# Mutating a minibinder against Galectin-2

The target was Galectin-2: MTGELEVKNMDMKPGSTLKITGSIADGTDGFVINLGQGTDKLNLHFNPRFSESTIVCNSLDGSNWGQEQREDHLCFSPGSEVKFTVTFESDKFKVKLPDGHELTFPNRLGHSHLSYLSVRGGFNMSSFKLKE

The starting minibinder was: LSNYKKGKYVVIMKNSHGQTFELEGISTEEQALKLAQNFFDLFKDIGSVLVEVFIVNEKGELELVEVFEKVVLQ

All structures and outcomes here were computed, and none was confirmed by experiment.

## T20S and Q31R

The first variant combined T20S with Q31R, and predicted binding was improved. In the binder's second strand, S20 kept the backbone hydrogen bonds to target S126 and F128, and its backbone added one to S127. In the first helix, Q31 had only grazed the target, whereas R31 lay against target N9 and D11 and hydrogen-bonded to the backbone of M10. Arginine's reach plausibly suited that loop, though either mutation could have contributed. This became the working design.

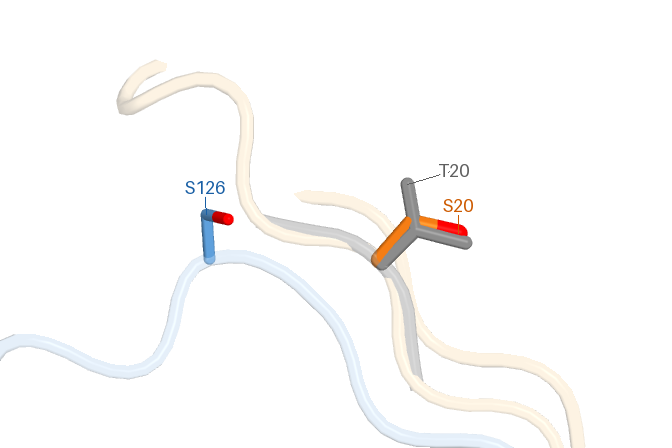
T20S beside target S126, with the old side chain in gray, the new one in orange and target residues in blue. In every panel, a dashed line is a polar contact in that particular model; only those that persist from model to model count as bonds in the text.

## E22P and L35Y

With E22P and L35Y, computed binding went down sharply, and the complex could not be placed reliably. The binder's E22 had formed backbone hydrogen bonds with target F128 and L130, while L35, in the helix, had rested against target N9. Proline has no amide hydrogen to donate, so broken strand pairing was a likely cause, although the tyrosine was not tested alone.

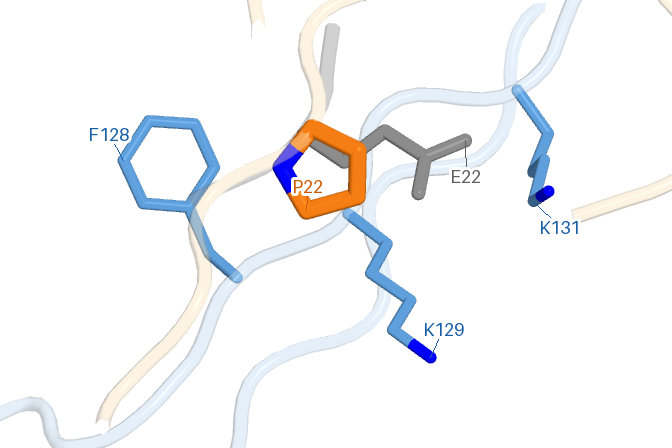
E22P laid onto the earlier design's pose, near target F128, K129 and K131.

## S20N and F43L

The pair S20N and F43L was predicted to be tolerated, with no clear gain. N20 still paired with target S126 and F128 but lost the bond to S127. The binder's F43, in the helix, had only brushed target L5, and leucine made no lasting contact. The pose shifted, with contacts gained and lost elsewhere, perhaps in balance. The working design stayed as it was.

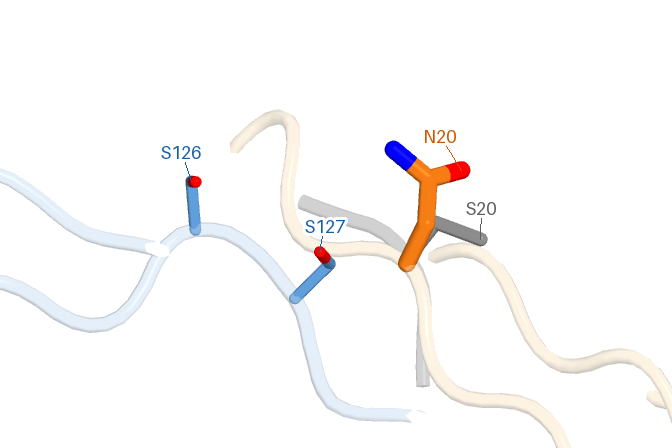
S20N beside target S126 and S127.

## K5V and E22R

Predicted binding was essentially unchanged by K5V and E22R, and neither was kept. Binder loop position 5 hardly reached target E132 as lysine or as valine. R22 made the same backbone bonds to target F128 and L130 as the glutamate had. That the charge could be reversed suggested that it mattered little here.

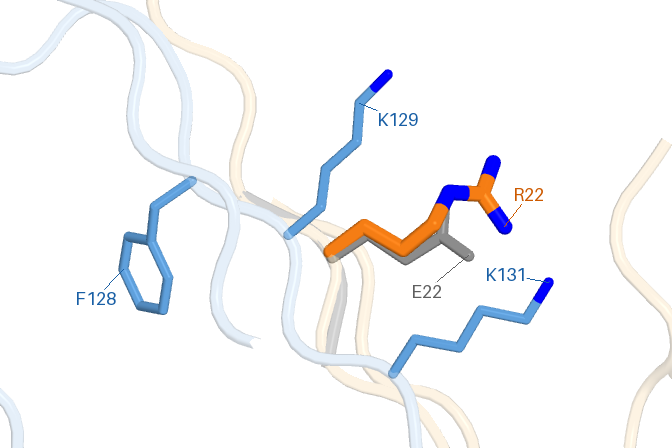
E22R near target F128, K129 and K131.

## E22M and G25K

The variant carrying E22M and G25K scored far below the working design. M22 preserved the strand pairing and added contact with target K129. Further along the strand, the backbone of G25 had hydrogen-bonded to target K13; lysine lost that bond and leaned on E132 instead. Binder S20 also lost its pairing with target F128, and binder I26 and S27 gave up contacts with D11. Glycine may have allowed a backbone shape that lysine disfavored, but the methionine could not be cleared.

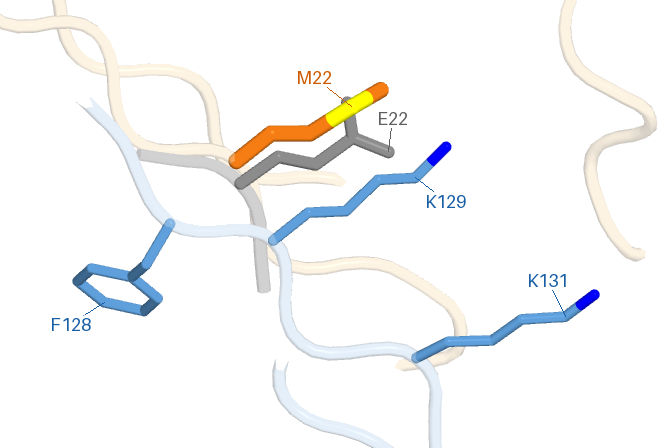
E22M near target F128, K129 and K131.

## E22A and F43M

Together, E22A and F43M were predicted to be severely damaging. A22 kept its backbone bonds and touched target K129, while M43 lost the faint contact with target L5. Elsewhere, binder L23 came away from target M10, and R31 gained a salt bridge with target D11. These contacts did not explain so large a drop. Alanine's weak preference for strands was one possibility.

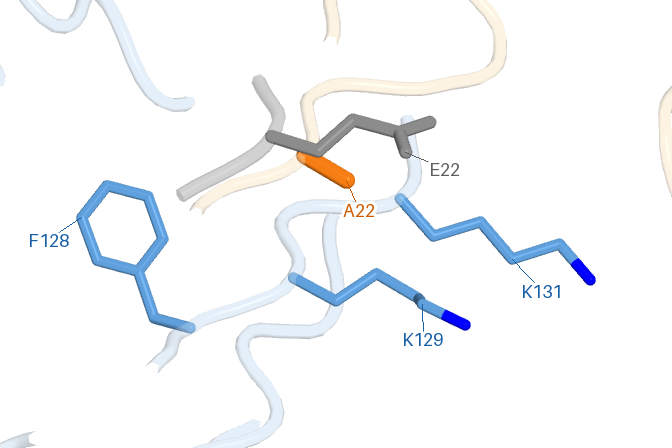
E22A near target F128, K129 and K131.

## L23M and N38V

L23M with N38V scored about level with the working design and was not adopted. The binder's L23 had sat against a hydrophobic patch of target M10, F128 and L130, of which methionine retained only L130. In the helix, V38 lost asparagine's hydrogen bond to the backbone of target K8 and touched N9 instead. New contacts elsewhere, including a backbone bond from binder E24 to target E132, may have compensated.

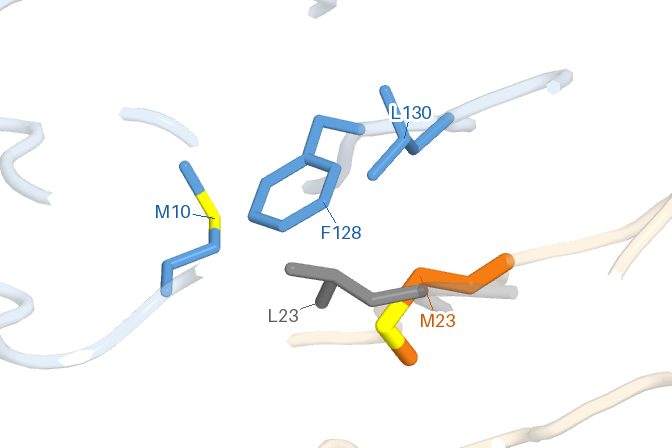
L23M beside target M10, F128 and L130.

## R31K and K34Y

Predicted binding was reduced by the helix mutations R31K and K34Y. K31 formed a salt bridge with target D11 but lacked arginine's close fit against N9 and D11 and its hydrogen bond to the M10 backbone. Y34 touched target N9, as the lysine had. The comparison hinted that positive charge alone could not replace arginine's broad, hydrogen-bonding tip.

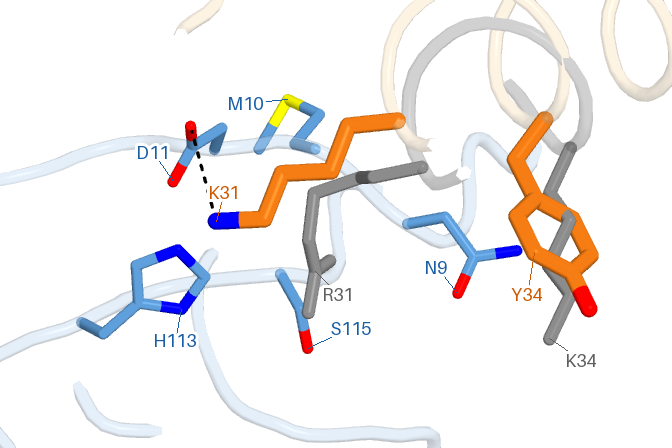
R31K and K34Y near target N9, M10 and D11.

## R31D and L35M

The next variant, R31D with L35M, underperformed in silico by a wide margin. D31 held none of arginine's contacts with the target's N9–D11 loop, and M35 only skimmed N9 and M10, where leucine had sat firmly against N9. Aspartate is short and shares the charge of target D11, so it was probably a poor match. Binder N38 also lost its bond to the backbone of target K8.

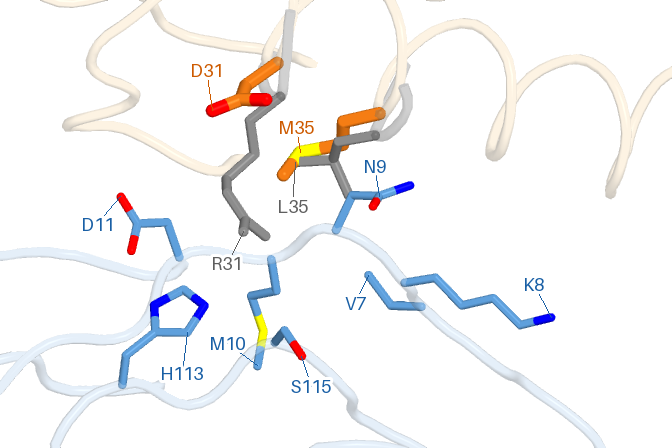
R31D and L35M beside the target segment from V7 to D11.

## I26K and L35Y

Computed binding went down with I26K and L35Y, despite several new polar contacts. In the strand, I26 had rested on target D11; lysine bonded to that residue's backbone and formed a salt bridge with E132. Y35 traded leucine's contact with target N9 for M10 and D11, hydrogen-bonding to the latter. Meanwhile, binder L23 lost target M10 and F128, so exposed polar contacts may have come at the cost of hydrophobic packing. Because Y35 allowed a modelled complex here, proline looked the likelier cause of the earlier E22P and L35Y result.

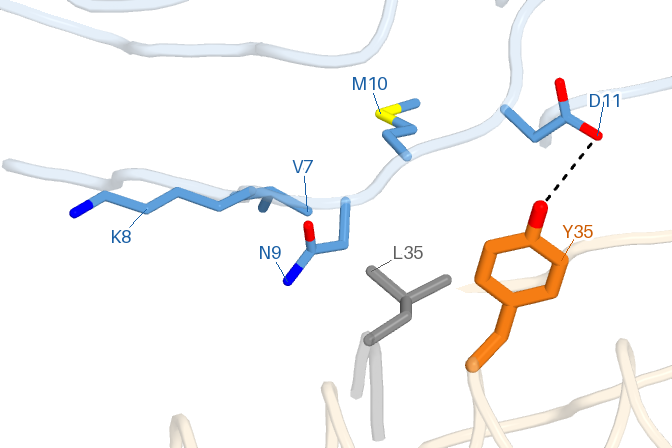
L35Y beside the target segment from V7 to D11.

## Q19P and R31S

Combining Q19P and R31S greatly reduced predicted binding. Early in the binder's second strand, Q19 had hydrogen-bonded to the backbone of target M125. Proline touched M125 and S126 but could not supply that bond. S31, presumably too short, made no sustained contact with the loop that arginine had held. The strand and the helix had each lost an attachment, and their shares of the damage could not be separated.

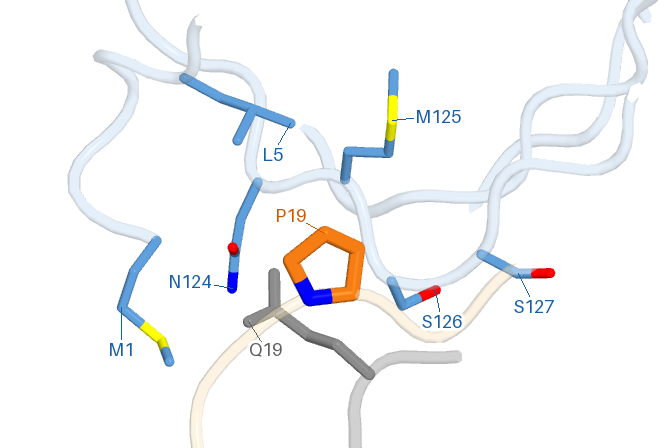
Q19P near target M125, S126 and S127.

## L23M and L42R

When L23M was paired with L42R, computed binding hardly moved, and the working design was retained. This time M23 covered target M10, F128 and L130 just as leucine had. In the helix, L42 had been at the fringe of target L5 and E6, while arginine reached the backbones of M1 and E4. Those bonds brought no net benefit, perhaps because a chain end tends to be mobile.

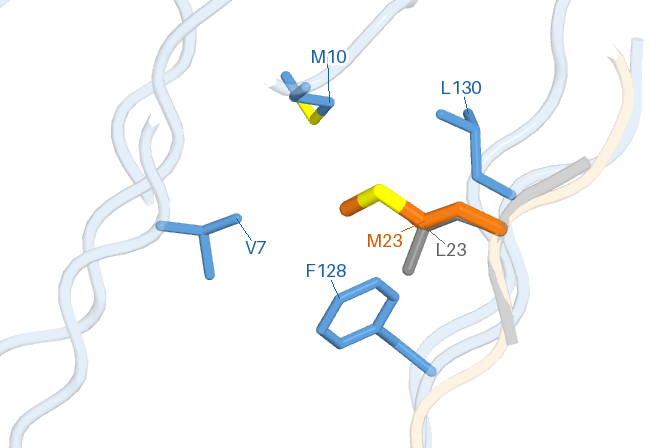
L23M beside target V7, M10, F128 and L130.

## E24L and F39W

E24L and F39W gave a variant that scored well below the working design. L24 kept the strand's backbone bond to target L130 but lost glutamate's contact with K131, a positively charged neighbor better suited to an acid. In the helix, W39 touched target V7 and F128, as phenylalanine had. Binder L23 and G25 lost their contacts with target M10 and K13, respectively. The larger ring may have crowded the interface, or the glutamate may have been missed.

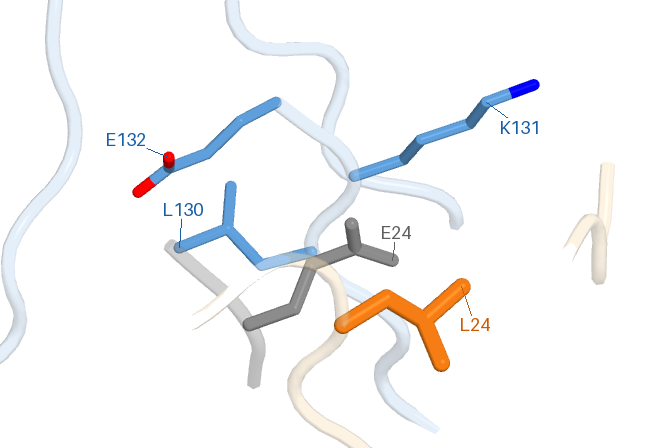
E24L beside target L130, K131 and E132.

## F21N and E22A

The neighboring strand mutations F21N and E22A were predicted to be highly damaging, leaving no dependable model of the complex. The binder's F21 had nestled against target L5, S127 and F128, while E22 had paired with F128 and L130. An earlier variant containing E22A had also fared badly but had still docked. Replacing the aromatic ring with a small polar amide therefore probably added to the harm.

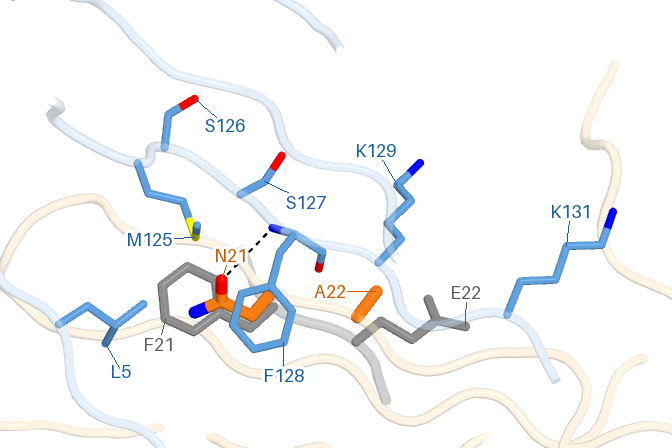
F21N and E22A near target L5, S127, F128 and K129.

## S27E and F39L

The variant with S27E and F39L outperformed the working design in silico and replaced it. In a binder loop, S27 had hydrogen-bonded to target D11 and K13. Glutamate kept the backbone bond to D11 and formed a salt bridge with K13, although it lay close to the like charges of D11 and E132. L39 retained target V7 but let go of F128. Elsewhere, binder K8 gained a salt bridge with target E132, and F21 reached target M125. Either the new charge pairing or the smaller helix residue might have accounted for the gain.

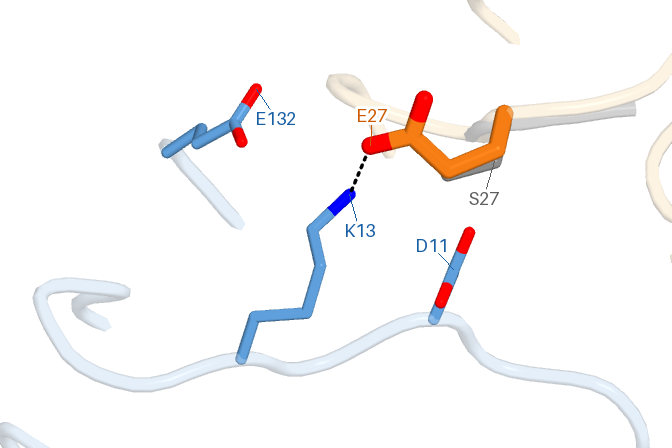
S27E among target D11, K13 and E132.

## K5E and I26V

Adding K5E and I26V was predicted to be advantageous, and both were carried forward. Binder K5 had been marginally in touch with target E132, and E5 had no persistent partner. V26 gave up isoleucine's contact with target D11 and only approached E132. The benefit therefore seemed indirect. Binder E24 gained a backbone bond to target E132, while R31 bonded to the backbone of target N9 and formed a salt bridge with E132. Binder K8 lost its own bridge to E132 but also escaped the like charge of target K13.

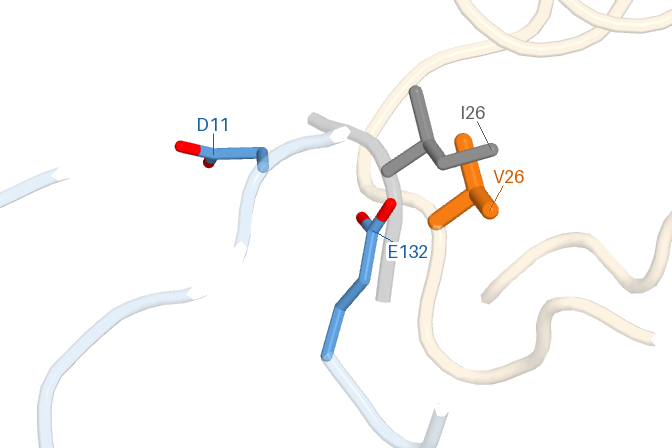
I26V near target D11 and E132.

## Q19R and G25I

With Q19R and G25I, predicted binding fell steeply, and no trustworthy pose emerged. Binder Q19 had bonded to the backbone of target M125 and lain against S126, while G25 now sat only loosely near target K13 and E132. A bulky, branched residue in place of glycine may have distorted the strand, in keeping with the G25K variant, but the arginine could also have been responsible.

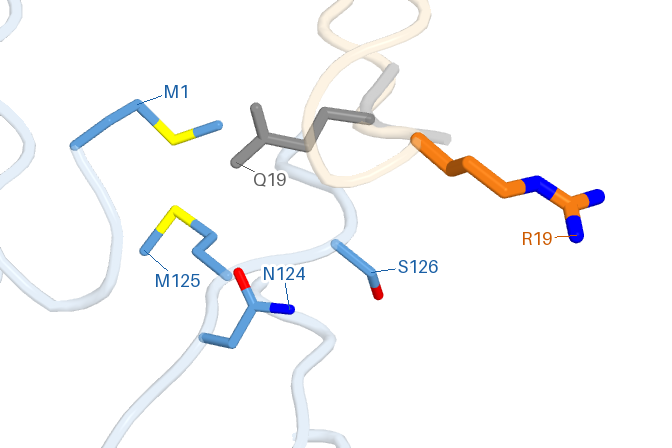
Q19R laid onto the earlier design's pose, near target N124, M125 and S126.

## The best design and what the predictions favored

The best design carried K5E, T20S, I26V, S27E, Q31R and F39L. It scored far above the starting design, and its interface was predicted with confidence.

Its sequence was: LSNYEKGKYVVIMKNSHGQSFELEGVETEERALKLAQNLFDLFKDIGSVLVEVFIVNEKGELELVEVFEKVVLQ

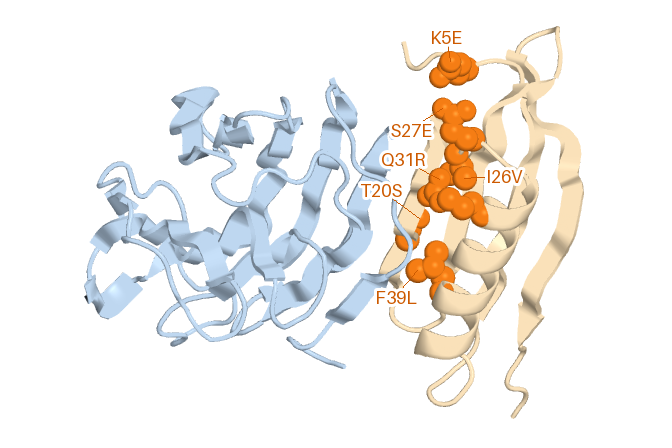
The whole final complex, with the target in pale blue, the binder in pale orange and the side chains that differ from the start as orange spheres.

Since mutations always came in pairs, the preferences at single positions remained inferences. Above all, the predictions favored a binder strand paired with the target's C-terminal strand, with the backbones of binder positions 20, 22 and 24 bonding to target S126, F128, L130 and E132. Serine or asparagine fitted at 20, and a long, charged residue of either sign at 22. The strand's hydrophobic side chains were best kept as phenylalanine at 21, against target L5 and F128, and leucine or methionine at 23, against M10, F128 and L130. Glutamine at 19, glutamate at 24 and glycine at 25 were never replaced without a large predicted loss.

On the binder's helix, the predictions favored arginine at 31 to hold the target's N9–D11 loop, leucine at 35 against N9, and leucine rather than tryptophan at 39 against V7. They argued against proline in the pairing strand, a small polar residue at 21, bulk at 25, and short or acidic residues at 31. Extra polar contacts were no guarantee of better predicted binding, particularly when hydrophobic packing was lost along the way.